Substitutions in a minibinder against a phospholipid transport protein

The site studied here, on the phospholipid transport system transporter-binding protein of Aeromonadales, posed a problem of mixed chemistry. Its helices and loops presented aliphatic and aromatic side chains among polar and charged ones, so a binder had to cover nonpolar surface without depriving polar groups of hydrogen-bond partners. All structures were computed, and calculation rather than experiment decided whether a substitution strengthened, weakened or maintained binding.

Target sequence: MDNLTELTFTTVPKLWKQRDEIFRNSVFDMQNIRKIDAAGAAFLVQWAKTLDNKKIKLLNVSQTAVNLITTYRLNDILEIET

Starting minibinder, 86 residues: MIIRLEARFKGHPVRLELEVDPSGPADFVAPTTAAELLEDFLLALIRLAMKSKELAGPIRGPEDLPRLKEKLQRALEEIIAEEEAN

A model of the two together, with the target as the first chain:
């Protein structure tokens, strides 16, 4: 996850190949994420599904990401910490 | 430039809008009452993103967009058919 600045259609494929390591964590700090789209949201949903309570905690979420998560009605599984 | 893909997933219309620039965002529109369906389709979107890395080629002008759109549409439909078979 180092140096990652986007969760998008173009970046998700590489992260997907690394998912076994990434999905061991239950919290994701989005401080450096400047761009997210539906593919990024999809990655986060799949990550949350691997966790015991089917939820992932997101830290430092941008307003753009909040809007996307809310539009897709994913707040129950993508928990935004304020 | 935007490529628009349309399909039906488990009886529901879905749409994707992709910017031609390979780093561009993907947008998704689906029925709001189908949260469980949305989660299933989002996995299909990851699979489409994986396939797009294989299908990407040089874009030399607007004449290349129909070919790329056709390849992505076909890939999307194949992915959906596989997901619906299970």
């Amino acid at each position: 996850m180092d140096n990652l600045t986007e969760l998008t259609f173009t970046t998700v494929p590489k992260l997907w190949k690394q998912r076994d390591e990434i999905f061991r964590n239950s919290v994701f700090d989005m401080q450096n994420i400047r761009k997210i789209d539906a593919a990024g949201a999809a990655f986060l949903v799949q990550w949350a599904k691997t966790l015991d309570n089917k939820k992932i905690k997101l830290l430092n979420v941008s307003q753009t990401a909040v809007n996307l998560i809310t539009t897709y009605r994913l707040n129950d599984i993508l928990e935004i910490e304020t | 430039m935007i490529i628009r893909l349309e399909a039906r997933f488990k009886g529901h219309p879905v749409r994707l809008e992709l910017e031609v620039d390979p780093s561009g965002p993907a947008d998704f529109v689906a029925p709001t009452t189908a949260a469980e369906l949305l989660e299933d389709f989002l996995l299909a979107l990851i699979r489409l993103a994986m396939k797009s890395k294989e299908l990407a080629g040089p874009i030399r002008g607007p004449e290349d967009l129909p070919r790329l759109k056709e390849k992505l549409q076909r890939a999307l439909e194949e992915i959906i058919a596989e997901e619906e078979a299970n």

Each step modified the best design so far, called the parent, and was compared with it. All substitutions were in the binder.

Step 1 introduced L42A in the binder's first helix, where leucine had rested against target A42 and V45. The predicted effect was strongly positive, and the variant became the parent. Alanine kept both contacts and added target Q46, while binder L45 reached target A42 and the backbone of binder E39 hydrogen-bonded to target K49. The smaller side chain probably let the helices settle closer together.

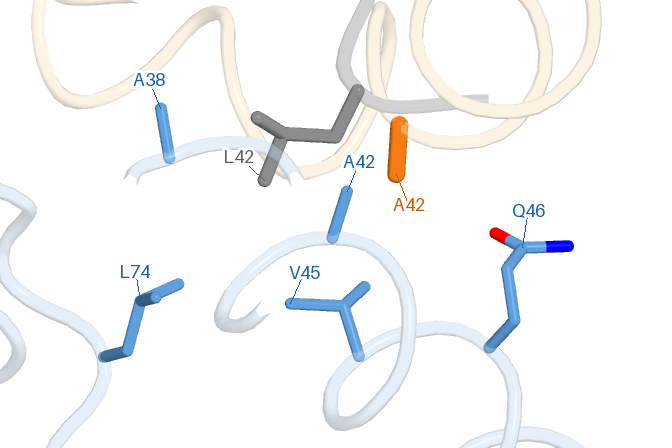
L42A beside target A38, A42, V45, Q46 and L74, with the old side chain in gray, the new one in orange and target residues in blue. The close-ups each come from a single predicted structure, whose polar contacts are dashed; the discussion ignores those that don't recur across predictions.

Step 2 combined A35G/L48M in the same helix. Binder A35 had grazed target Y72 and R73, and L48 had lain against target F9. The calculation disfavored the pair, which was dropped. Glycine brushed only Y72, and methionine still met F9. Either glycine's low helix propensity or methionine's flexibility could have been responsible.

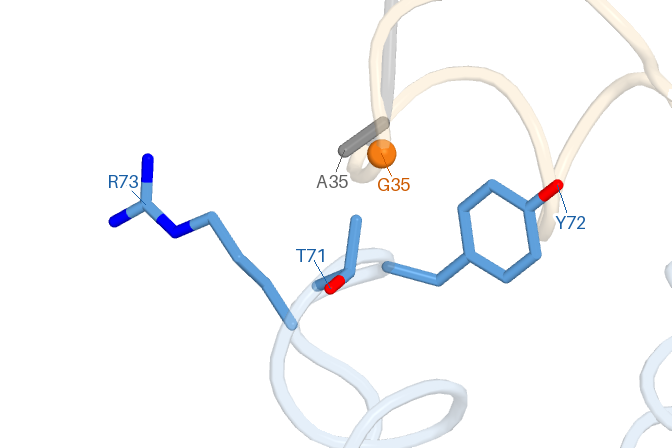
A35G with target T71, Y72 and R73.

Step 3, L38P/A49L, replaced a helical leucine that contacted target Y72 and an alanine that touched target F9 and P13. The predicted effect was strongly negative, and the parent was retained. No reliable bound arrangement emerged. Proline may have disrupted the helix and leucine may have crowded the interface, but their effects were not separated.

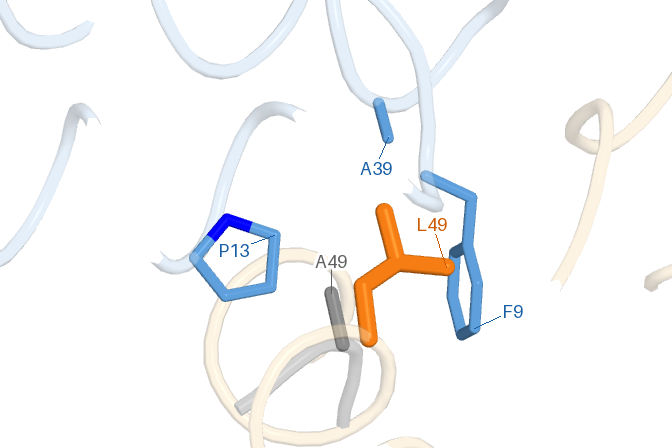
A49L overlaid on the parent's pose, with target F9, P13 and A39.

Step 4 tested L45I at a helical position in contact with target F9, A38, A39 and A42. Predicted binding was essentially unchanged, so leucine stayed. Isoleucine reached only A39 and A42, while the backbone of binder S23 gained a hydrogen bond to target T10, which perhaps offset the lost packing.

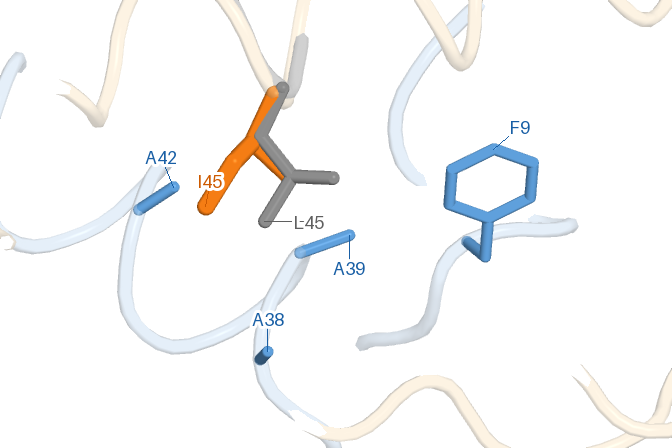
L45I among target F9, A38, A39 and A42.

Step 5 paired E39D/A42I in the helix. Binder E39 had touched target L74 and I77 and bonded through its backbone to target K49, and binder A42 had faced target A42, V45 and Q46. The variant was heavily disfavored by the calculation and was discarded. It could not be placed on the target with confidence. Given step 1, renewed bulk at position 42 was a plausible cause, although this step alone could not establish that.

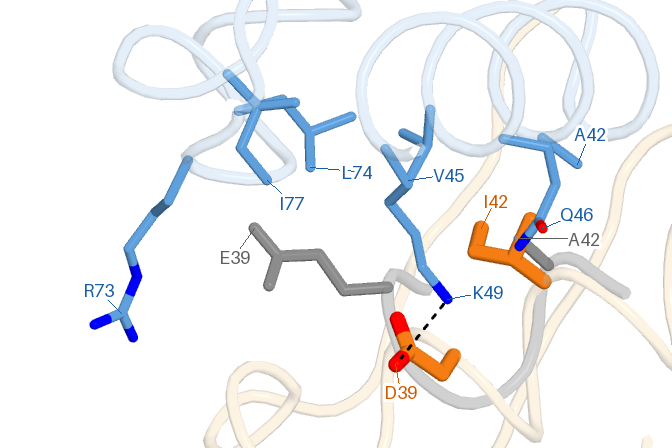
E39D/A42I with target A42, V45, Q46, K49, L74 and I77.

Step 6 made A49M, lengthening the helical side chain next to target F9 and P13. The predicted effect was negative, and alanine was kept. Methionine preserved both contacts and added target V12, but binder L45 lost its contacts with target F9, A39 and A42. The longer side chain apparently propped the neighboring turn of helix away from the surface.

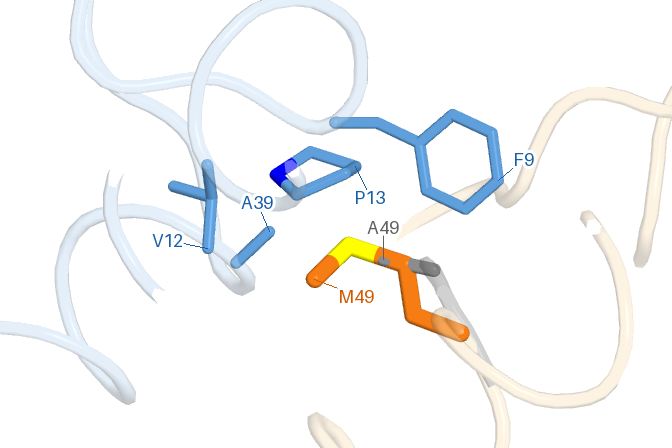
A49M with target F9, V12, P13 and A39.

Step 7 placed F28S in the binder's third strand, where phenylalanine had no persistent target contact in the current parent. The calculation was indifferent to the substitution, which was not adopted. Serine likewise found no lasting partner, although binder V29 now touched target F9. The ring therefore seemed dispensable in this parent.

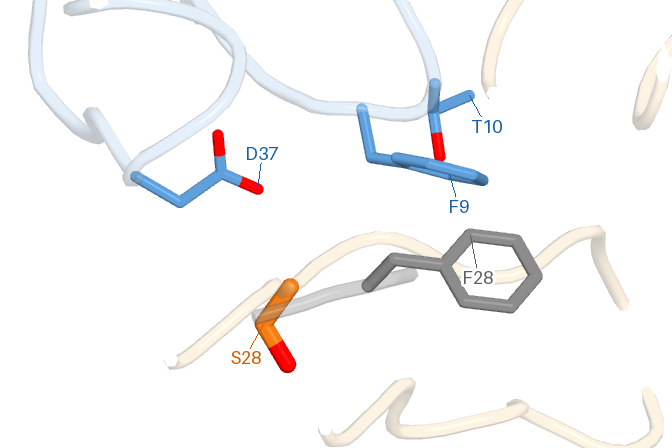
F28S with target F9, T10 and D37.

In step 8, L48F exchanged the helical leucine lying against target F9 for an aromatic residue. The predicted effect was neutral, and the parent stood. Phenylalanine met the same partner, suggesting that a second ring offered nothing beyond the nonpolar contact already supplied by leucine.

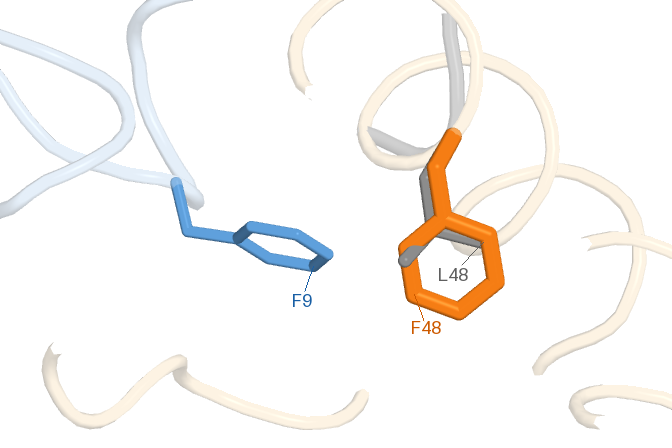
L48F beside target F9.

Step 9 introduced I46W, at a helical isoleucine nestled among target V12, W16, A42 and Q46. The calculation strongly disfavored it, and isoleucine remained. No dependable complex was obtained, probably because the rigid indole was too large for the space between these target helices.

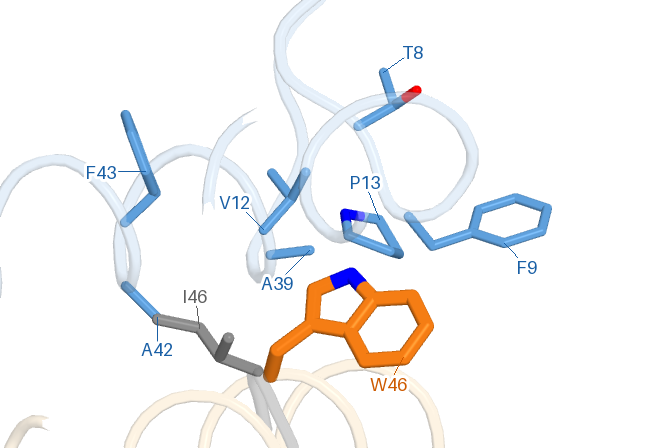
I46W with target F9, V12, P13, A39, A42 and F43.

Step 10, L45K, returned to the leucine that covered target F9, A38, A39 and A42. A large negative effect was predicted, and the substitution was rejected. The binding geometry became uncertain. Lysine would likely have buried a charge among nonpolar side chains that could not compensate for its loss of water.

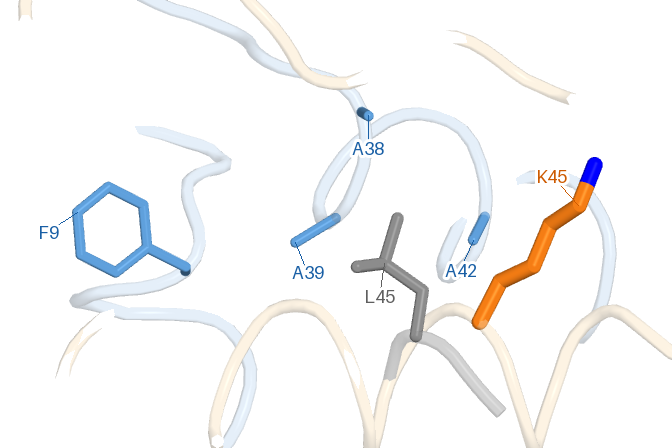
L45K among target F9, A38, A39 and A42.

Step 11 made A30D in the third strand, where alanine had no consistent contact with the target. The variant was strongly disfavored by the calculation, leaving the parent in place. It yielded no trustworthy pose, and the parent's contacts did not explain the result. Aspartate, a poor strand former, may have disturbed the binder's own structure.

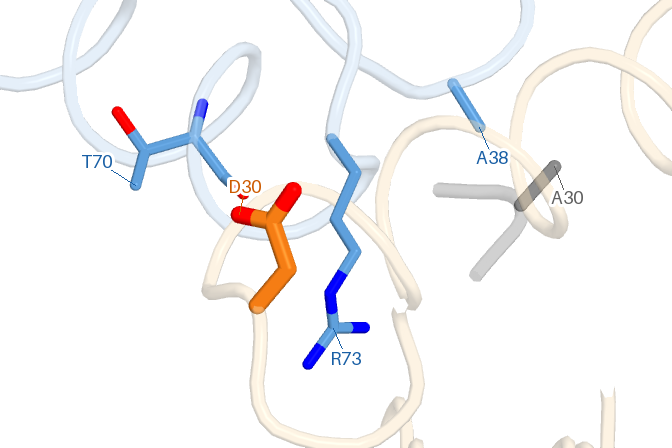
A30D overlaid on the parent's pose, with target A38, T70 and R73.

Step 12 combined L43Y/K53W along the helix. Binder L43 had leaned on target W16, while K53 had touched target T10 and P13 and hydrogen-bonded to the T10 backbone. The predicted effect was negative, and neither substitution was kept. Tyrosine still met W16, but tryptophan only skimmed T10. Loss of the lysine's interactions was a likely cost, although a contribution from tyrosine could not be excluded.

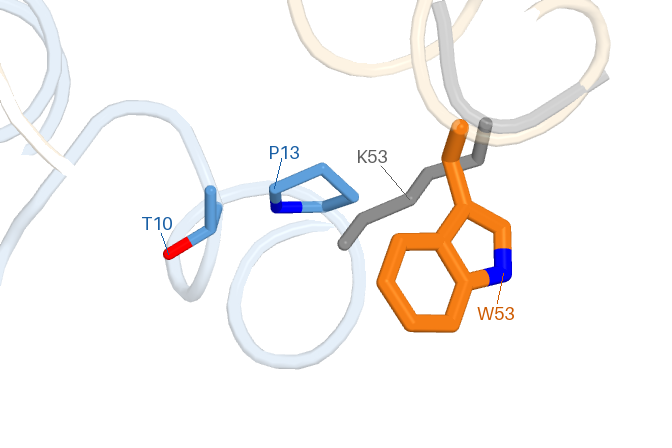
K53W with target T10 and P13.

Step 13 applied D27K/P31V to two third-strand residues that lacked stable target contacts. The calculation favored this variant, which became the parent. Lysine lightly touched target T10, while valine contacted target F9 and D37 and formed a backbone-to-backbone hydrogen bond with target A38. The backbones of binder V29 and T33 gained hydrogen bonds to target K35 and Y72, respectively, and T33 also lay against Y72. Replacing proline supplied an amide hydrogen and a residue suited to strands, which may have helped this segment engage, but neither substitution was tested alone.

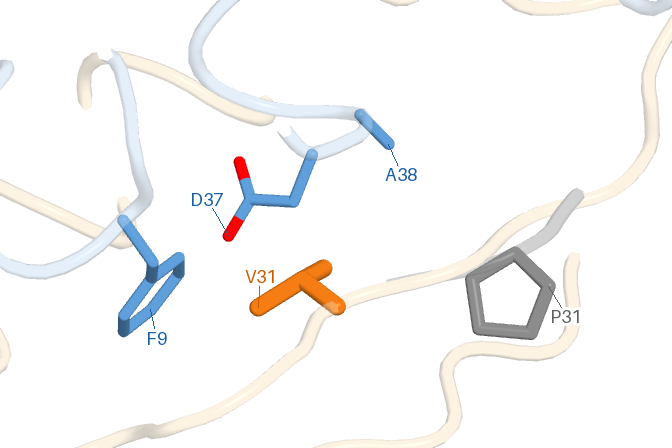
P31V with target F9, D37 and A38, the previous binder overlaid on the new pose.

Step 14 introduced P25E in the loop before that strand, where the parent's proline had no regular target partner. The predicted effect was positive, and the substitution was carried forward. Glutamate itself only grazed target T10, but the backbones of binder A26 and K27 both hydrogen-bonded to that threonine. Binder A26 gained contact with target F9 as binder F28 and V31 lost it, and the bond from binder V29 to target K35 disappeared. The benefit probably came from a rearranged backbone, freed of proline's constraint, more than from the new charge.

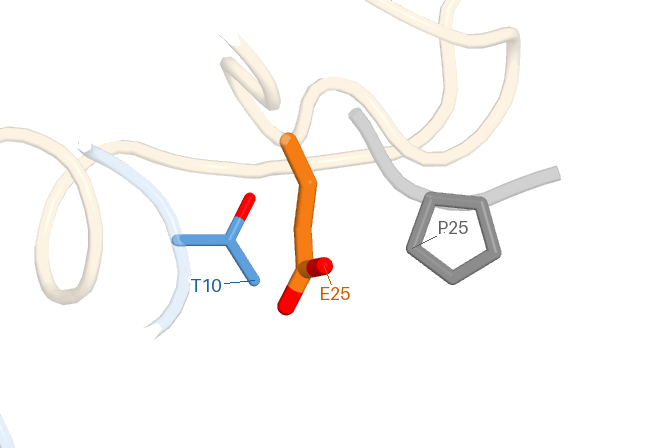
P25E with target T10, the previous binder overlaid on the new pose.

Step 15 tested F28L, at a strand position that by then rested on target K35 and D37. Predicted binding stayed about level, and phenylalanine was retained. Leucine contacted target F9, D37 and A38, but binder V29 lost its contact with F9 and its hydrogen bond to D37. Binder K27 also lost its bond to target T10 and approached the like charge of target K35. These gains and losses appeared to cancel.

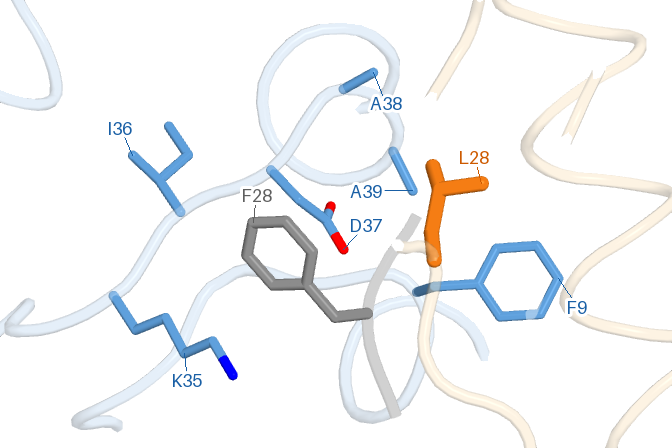
F28L with target F9, K35, D37 and A38.

Step 16 examined E39D alone. The helical glutamate had touched target I77 and bonded through its backbone to target K49. The calculation showed no clear preference, so the parent was unchanged. Aspartate kept the hydrogen bond and added a salt bridge to K49, perhaps balanced by loss of the I77 contact and of that between binder A35 and target R73. This tolerance, although seen in a later parent, pointed to A42I as the main liability in step 5.

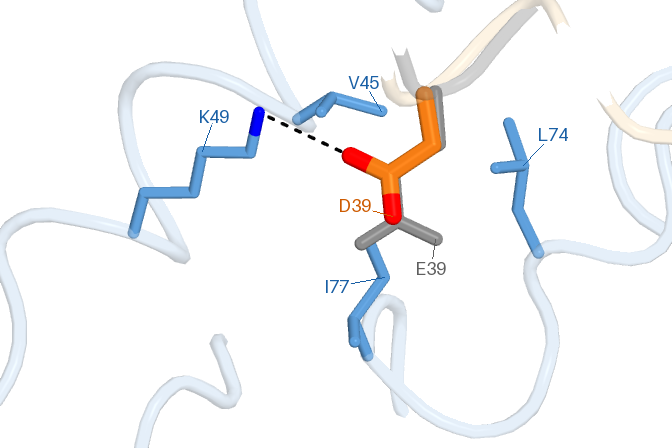
E39D with target V45, K49, L74 and I77.

The best design overall carried P25E/D27K/P31V/L42A. It was strongly favored over the starting design by the calculation, and its interface was predicted with confidence.

Final sequence: MIIRLEARFKGHPVRLELEVDPSGEAKFVAVTTAAELLEDFALALIRLAMKSKELAGPIRGPEDLPRLKEKLQRALEEIIAEEEAN

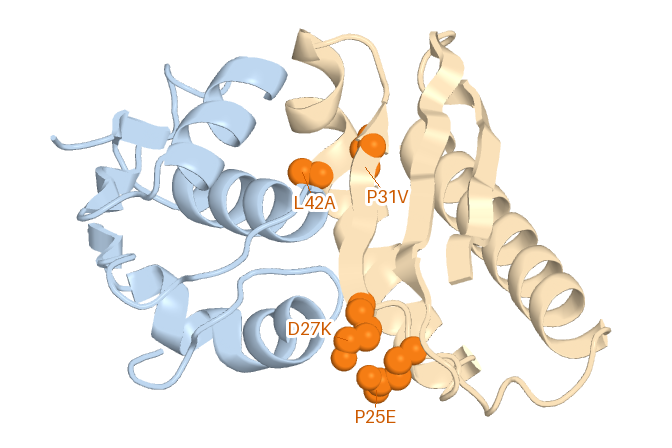
The final complex, with the target in pale blue, the binder in pale orange and the side chains that differ from the start as orange spheres.

Taken together, the predictions favored a closely fitted, largely nonpolar helical face on the binder. They preferred alanine at position 42, against target A42, V45 and Q46, and at position 49, against target F9 and P13. Medium-sized aliphatic residues suited the positions between them, with leucine or isoleucine at 45 and isoleucine at 46. Binder position 48 accepted leucine or phenylalanine against target F9, and position 39 accepted either acidic residue near target K49. Binder L43 and M50 covered target W16, and binder K53 bonded to the target T10 backbone, although none of these three was varied alone.

Beside the helix, the predictions favored a loop and strand without proline at binder positions 25 and 31, offering backbone hydrogen bonds to target T10, D37, A38 and Y72, while the side chain at 28 mattered little. The features to avoid in the binder, by the same calculations, were added bulk at 42, 46 or 49, lysine at 45 and aspartate at 30, and, on the weaker evidence of paired substitutions, glycine or proline within the helix.